Nanobody design against a DUF5606 domain-containing protein

Target, a DUF5606 domain-containing protein: MSLEKILSISGKPGLYVLKVQTRTGFVAESLLDGKKITVSLKSNVSLLSEISIYTYESEKPLAEIMQNIAKRENNGQTISHKEDNATLLSYFREVLPEYDEERVYASDVKKIVSWYNTLQEKGLLVADAPAVAEEDTTPTTEEVVAEKAKAPAKKAKAKKE

Starting nanobody, numbered sequentially along the chain: QVQLQESGGGLVQPGGSLRLSCTASESKRQVYSLGWYRQISGKERELVARIIGFIDYKDYSDSVKGRFTITRDNTKNTVYLQMNSLKRGDTAVYYCNAERQITTDFQAIWGQGTQVTVSS

All structures and binding effects here came from calculation rather than experiment.

Step 1. Proline in place of Gln30, histidine in place of Tyr32 and isoleucine in place of Thr103 were together predicted to be beneficial, and became the parent sequence. The starting nanobody had no reliable binding position. Now Ile103 in CDR3 lay against target Ile51, Ile53, Asp108 and Ile112, pairing its backbone with Ser52. In CDR1, His32 hydrogen-bonded to target Glu50, which Pro30 grazed. Burying a hydrophobic side chain plausibly helped, but no replacement was tested alone.

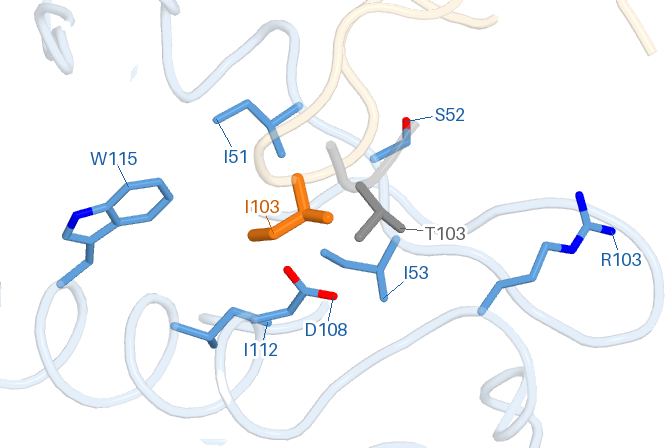
Isoleucine in place of Thr103 near target Ile51, Ile53 and Ile112, with the old side chain gray, the new one orange and target residues blue. Here and below, any dashes link polar atoms that lie close in one sampled model; the text counts only contacts that most of the models share.

Step 2. Asparagine in place of Pro30 with histidine in place of Gln101 was predicted to be neutral, so the parent stayed. His101 kept glutamine's hydrogen bonds to target Ser46 and Ser52, but rested on Ser46 instead of Glu50 and Ile51. Asn30, like proline, made only glancing contact.

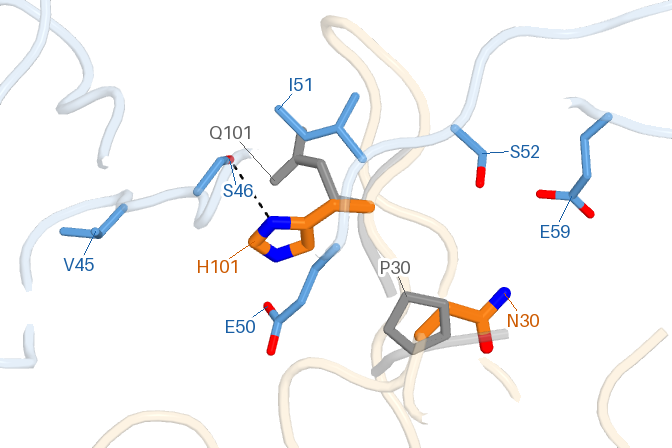
His101 and Asn30 near target Ser46, Glu50 and Ser52, with the old binder superimposed on the new pose.

Step 3. Glutamine in place of Phe106 made no predicted difference and was dropped. Either side chain only brushed the target around Val45, suggesting that the aromatic ring contributed little.

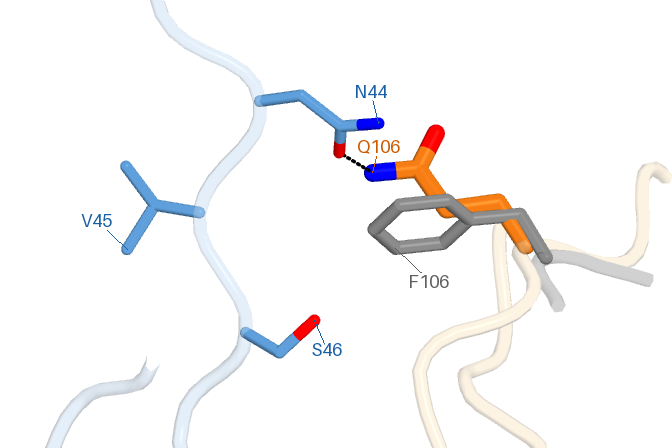
Glutamine in place of Phe106 beside target Asn44 and Val45.

Step 4. Asparagine in place of Thr104 was expected to enhance affinity and was kept. Threonine had scarcely reached target Asp108 and Lys111, whereas asparagine packed against Asp108 and hydrogen-bonded to it. The amide's longer reach probably suited this acidic helix residue.

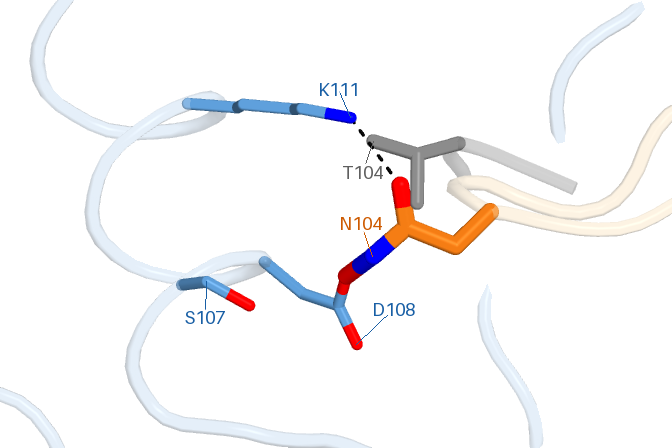
Asparagine in place of Thr104 near target Asp108 and Lys111.

Step 5. The calculation favored phenylalanine in place of Ile102, which joined the parent sequence. The ring retained isoleucine's contacts with target Ser52 and Tyr54 and extended to Glu59, so broader coverage of these strands likely helped. Elsewhere, binder Ile55 gained packing against target Leu18.

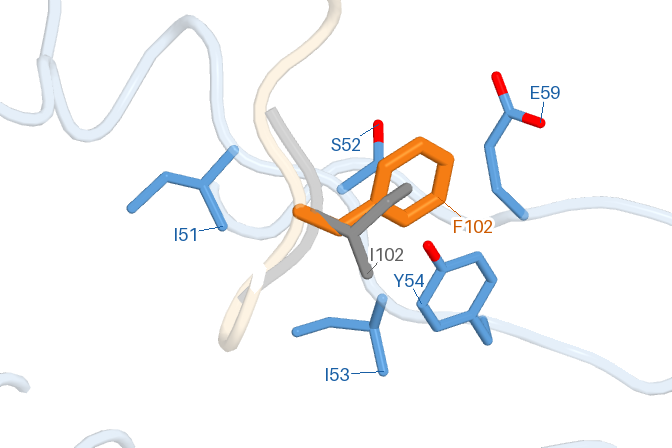
Phenylalanine in place of Ile102 with target Ser52, Tyr54 and Glu59.

Step 6. Threonine in place of Arg29 plus glutamate in place of Gln107 was predicted to be beneficial, and both were carried forward. Arginine had hydrogen-bonded to the target backbone at Ser49 and Ile51. Threonine instead bonded to the Glu50 backbone and packed on that residue, keeping the Ser52 and Pro61 contacts. Binder Lys28 also reached target Glu59 and Pro61. Position 107 made no lasting contact either way, which suggests a better-seated CDR1 without proving it.

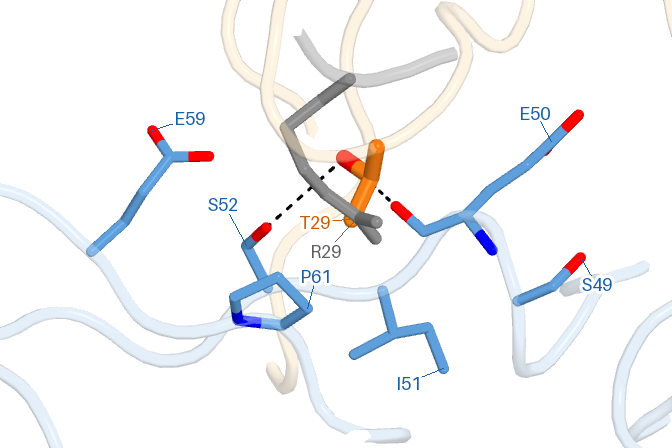
Threonine in place of Arg29 among target Glu50, Ser52 and Pro61.

Step 7. Lysine in place of Arg100 was predicted to be neutral and was not adopted. Both formed a salt bridge with target Glu59, so either positive charge seemed adequate. New contacts from binder Glu107 to target Tyr54 and Arg103 brought no net gain.

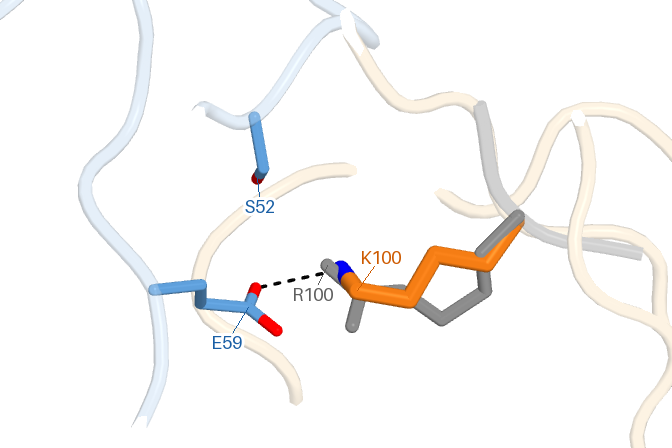
Lysine in place of Arg100 near target Ser52 and Glu59.

Step 8. Proline in place of Lys28, leucine in place of Val31, asparagine in place of Gly53 and leucine in place of Phe54 were jointly favored by the calculation, giving a new parent. In CDR2, Asn53 supplied a hydrogen bond to target Glu50 that glycine had lacked, while Leu54 kept the hydrophobic contacts with target Leu7, Phe26 and Leu47 but not Leu18. Pro28 rested on target Glu59, giving up lysine's backbone bond there and its Pro61 contact. Position 31 remained peripheral, and binder Thr29 lost its bond to target Ser52. The credit could not be divided.

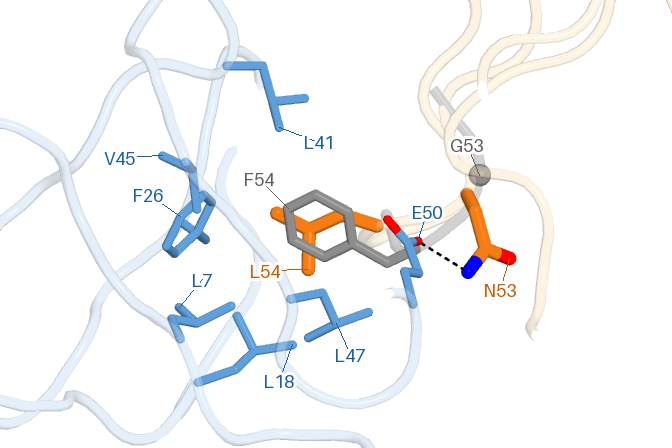
Leu54 and Asn53 with target Leu7, Phe26, Leu47 and Glu50.

Step 9. Isoleucine in place of Pro28 was expected to reduce affinity sharply and was rejected. Proline's packing on target Glu59 vanished, and neighboring binder Thr29 lost its hold on target Glu50 and Pro61. The β-branched side chain may have disturbed the shape of CDR1.

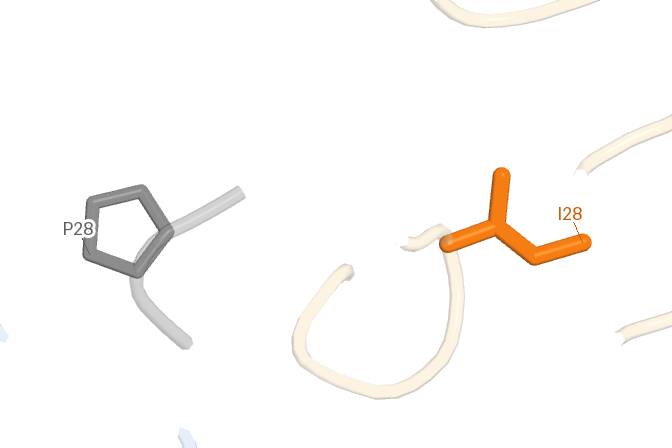
Isoleucine in place of Pro28, with the old binder superimposed on the new pose and no target residue near enough to draw.

Step 10. Leucine in place of Pro30 with arginine in place of Asn53 was strongly disfavored by the calculation, and the parent stood. Proline had by now packed against target Glu50, which leucine only skimmed. Arg53 traded the Glu50 hydrogen bond for a salt bridge with target Glu4. Loosening the grip on Glu50 may have been the cost, though either replacement could have been responsible.

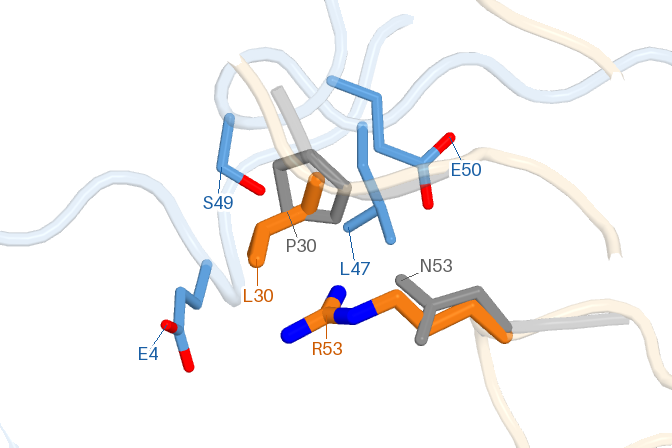
Arg53 and Leu30 near target Glu4, Ser49 and Glu50.

Step 11. Phenylalanine in place of Ile55 and proline in place of Ile103 left predicted affinity about the same and were not kept. The pose shifted, but Phe55 still covered target Leu18, Gln21 and Leu41, touching Phe26 instead of Gly25. Pro103 filled the same hydrophobic site as isoleucine, including target Trp115, but had no backbone NH and lost the pairing with Ser52. Gains elsewhere, such as binder Pro28 meeting target Pro61, may have compensated.

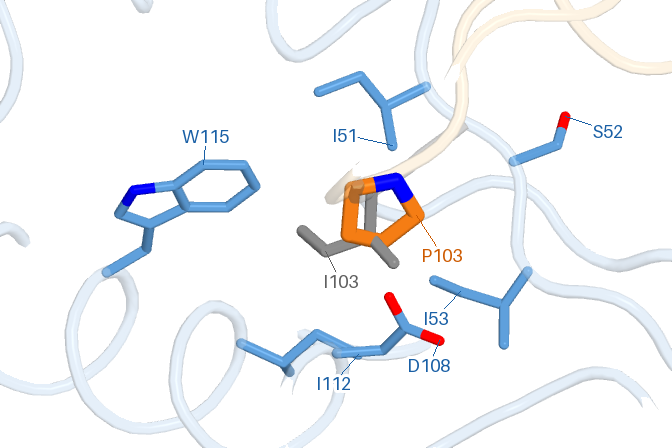
Proline in place of Ile103 among target Ile51, Ser52, Ile112 and Trp115, with the old binder superimposed on the new pose.

Step 12. Lysine in place of Pro28, lysine in place of His32 and phenylalanine in place of Asp105 were collectively predicted to be neutral, leaving the parent unchanged. Lys28 added a bond to the target Glu59 backbone and packed on Pro61, so proline was evidently not essential. Lys32 bonded to the target Val45 backbone instead of Glu50. Phe105, like aspartate, hardly met target Tyr54.

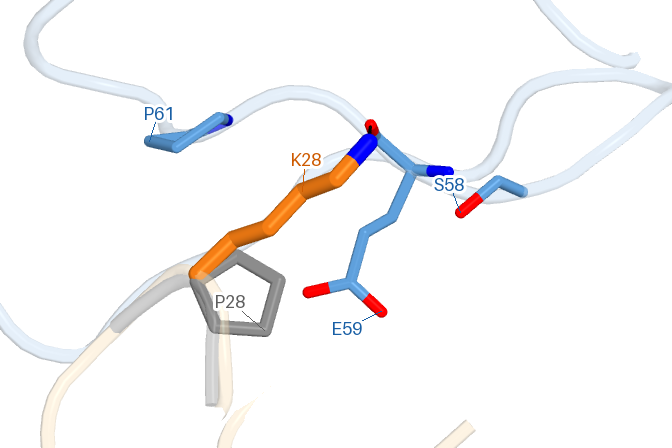
Lysine in place of Pro28 beside target Glu59 and Pro61.

Step 13. Arginine in place of Tyr57 was neither favored nor disfavored by the calculation and was set aside. It preserved tyrosine's packing on target Leu41 and added a hydrogen bond to that residue's backbone. Binder Leu54 lost contact with target Leu7, perhaps canceling the gain.

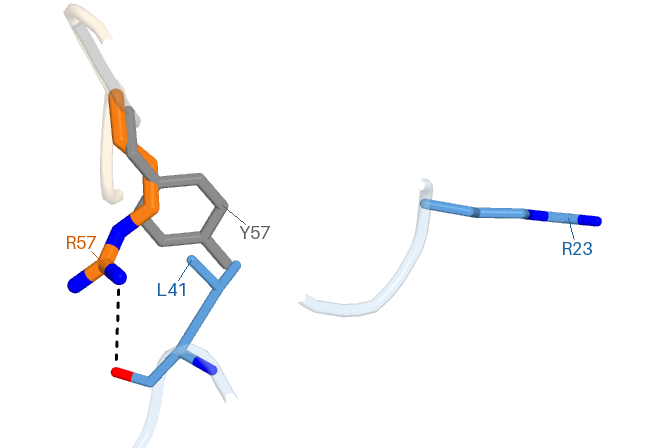
Arginine in place of Tyr57 near target Arg23 and Leu41.

Step 14. Asparagine in place of Pro28 with arginine in place of Leu31 was predicted to be deleterious, and both were discarded. The pose moved, with Asn28 resting on target Pro61 instead of Glu59, while position 31 still only grazed Glu50. Binder Thr29 lost its bond to the Glu50 backbone, as in step 9, and binder Ile55 left target Leu18. This again hinted at sensitivity at position 28, although Arg31 could have contributed.

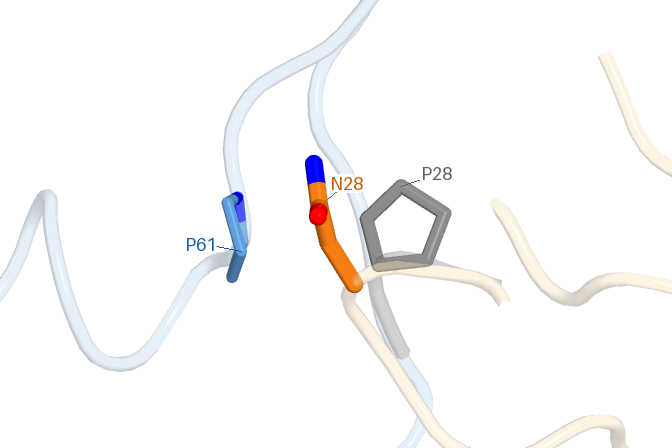
Asparagine in place of Pro28 near target Pro61, with the old binder superimposed on the new pose.

Step 15. Lysine in place of His32, leucine in place of Gln101 and glycine in place of Asp105 had no clear effect on predicted affinity, so none was retained. Leu101 lost the hydrogen bond to target Ser46 but kept the Glu50 and Ile51 packing and the Ser52 backbone pairing. Lys32 again switched from target Glu50 to Val45, and Gly105 made no steady contact.

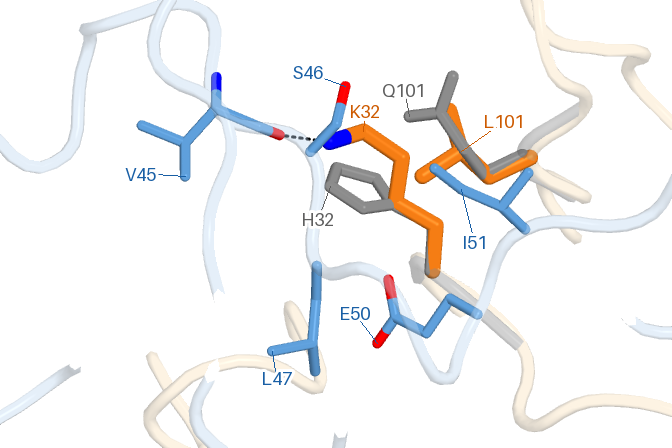
Leu101 and Lys32 near target Val45, Ser46, Glu50 and Ile51.

Step 16. Arginine in place of Asn104 was predicted to be neutral and was not taken forward. It turned the hydrogen bond with target Asp108 into a salt bridge, kept asparagine's bond to the target Arg103 backbone and packed on target Tyr105. Possibly offsetting this, binder Ile103 lost its backbone bond to target Lys111, and binder Leu54 left target Leu7.

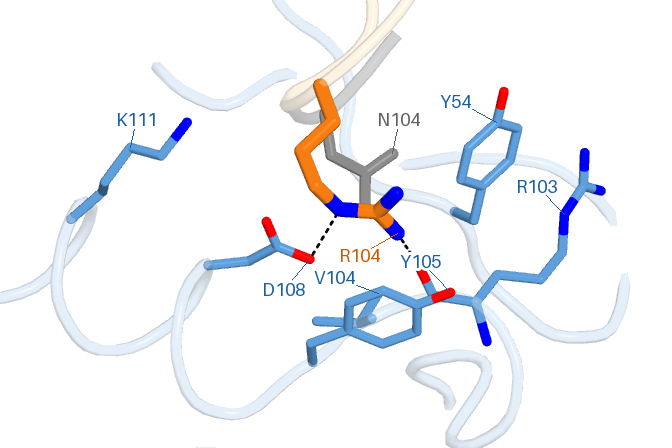
Arginine in place of Asn104 with target Arg103, Tyr105 and Asp108.

Step 17. Glycine in place of Asp105, on its own, was also predicted to be neutral, and the parent remained. Only a faint contact with target Tyr54 disappeared, consistent with this side chain adding little.

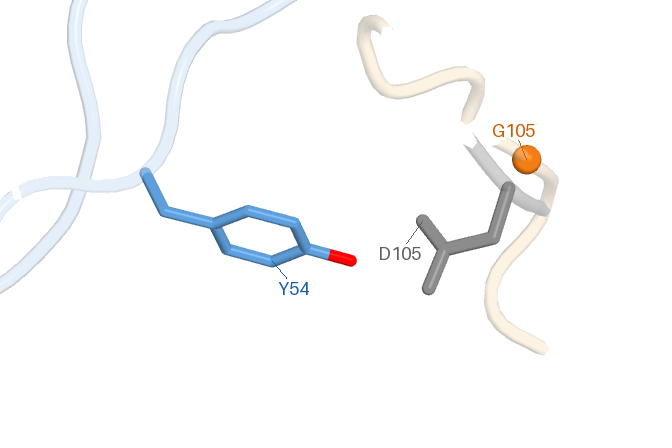
Glycine in place of Asp105 near target Tyr54.

The best design was the parent sequence from step 8, which also carried the replacements of steps 1, 4, 5 and 6. It had a confidently modeled interface and was predicted to bind far better than the start.

Final nanobody: QVQLQESGGGLVQPGGSLRLSCTASESPTPLHSLGWYRQISGKERELVARIINLIDYKDYSDSVKGRFTITRDNTKNTVYLQMNSLKRGDTAVYYCNAERQFINDFEAIWGQGTQVTVSS

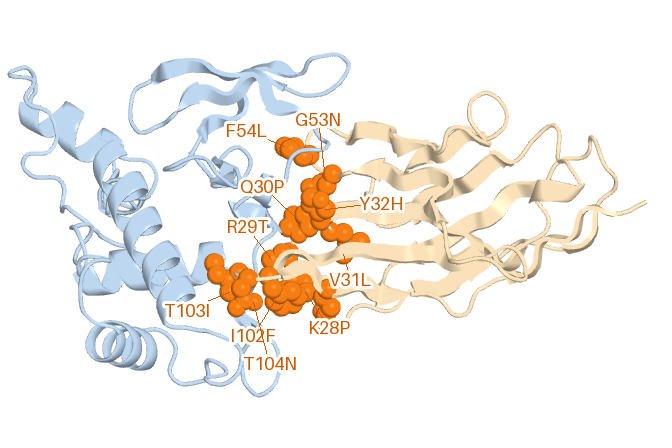
The final complex, with the target pale blue, the binder pale orange and side chains that differ from the start as orange spheres.

For this target, the predictions favored a CDR3 running along the strand at Ser52. It needed a nonpolar residue at binder position 103 for the target's Ile51, Ile53, Ile112 and Trp115 site, and did better with an aromatic ring at 102 over target Tyr54. A positive charge at binder 100 met target Glu59, and asparagine or arginine at binder 104 met target Asp108, while binder 101 accepted varied side chains that preserved its backbone pairing. In CDR2, hydrophobic residues at 54 and 55 covered the target's Leu7, Leu18, Phe26 and Leu41 surface, and binder Asp59 paired with target Lys42. Binder Thr29, Pro30, His32 and Asn53 surrounded target Glu50, supported by proline or lysine at binder 28.

The calculations argued against isoleucine at binder 28, Asn28 combined with Arg31, and Leu30 combined with Arg53, all of which loosened contact with target Glu50. Replacements at binder 105 and 106 offered no predicted gain, and an extra salt bridge was no guarantee of one.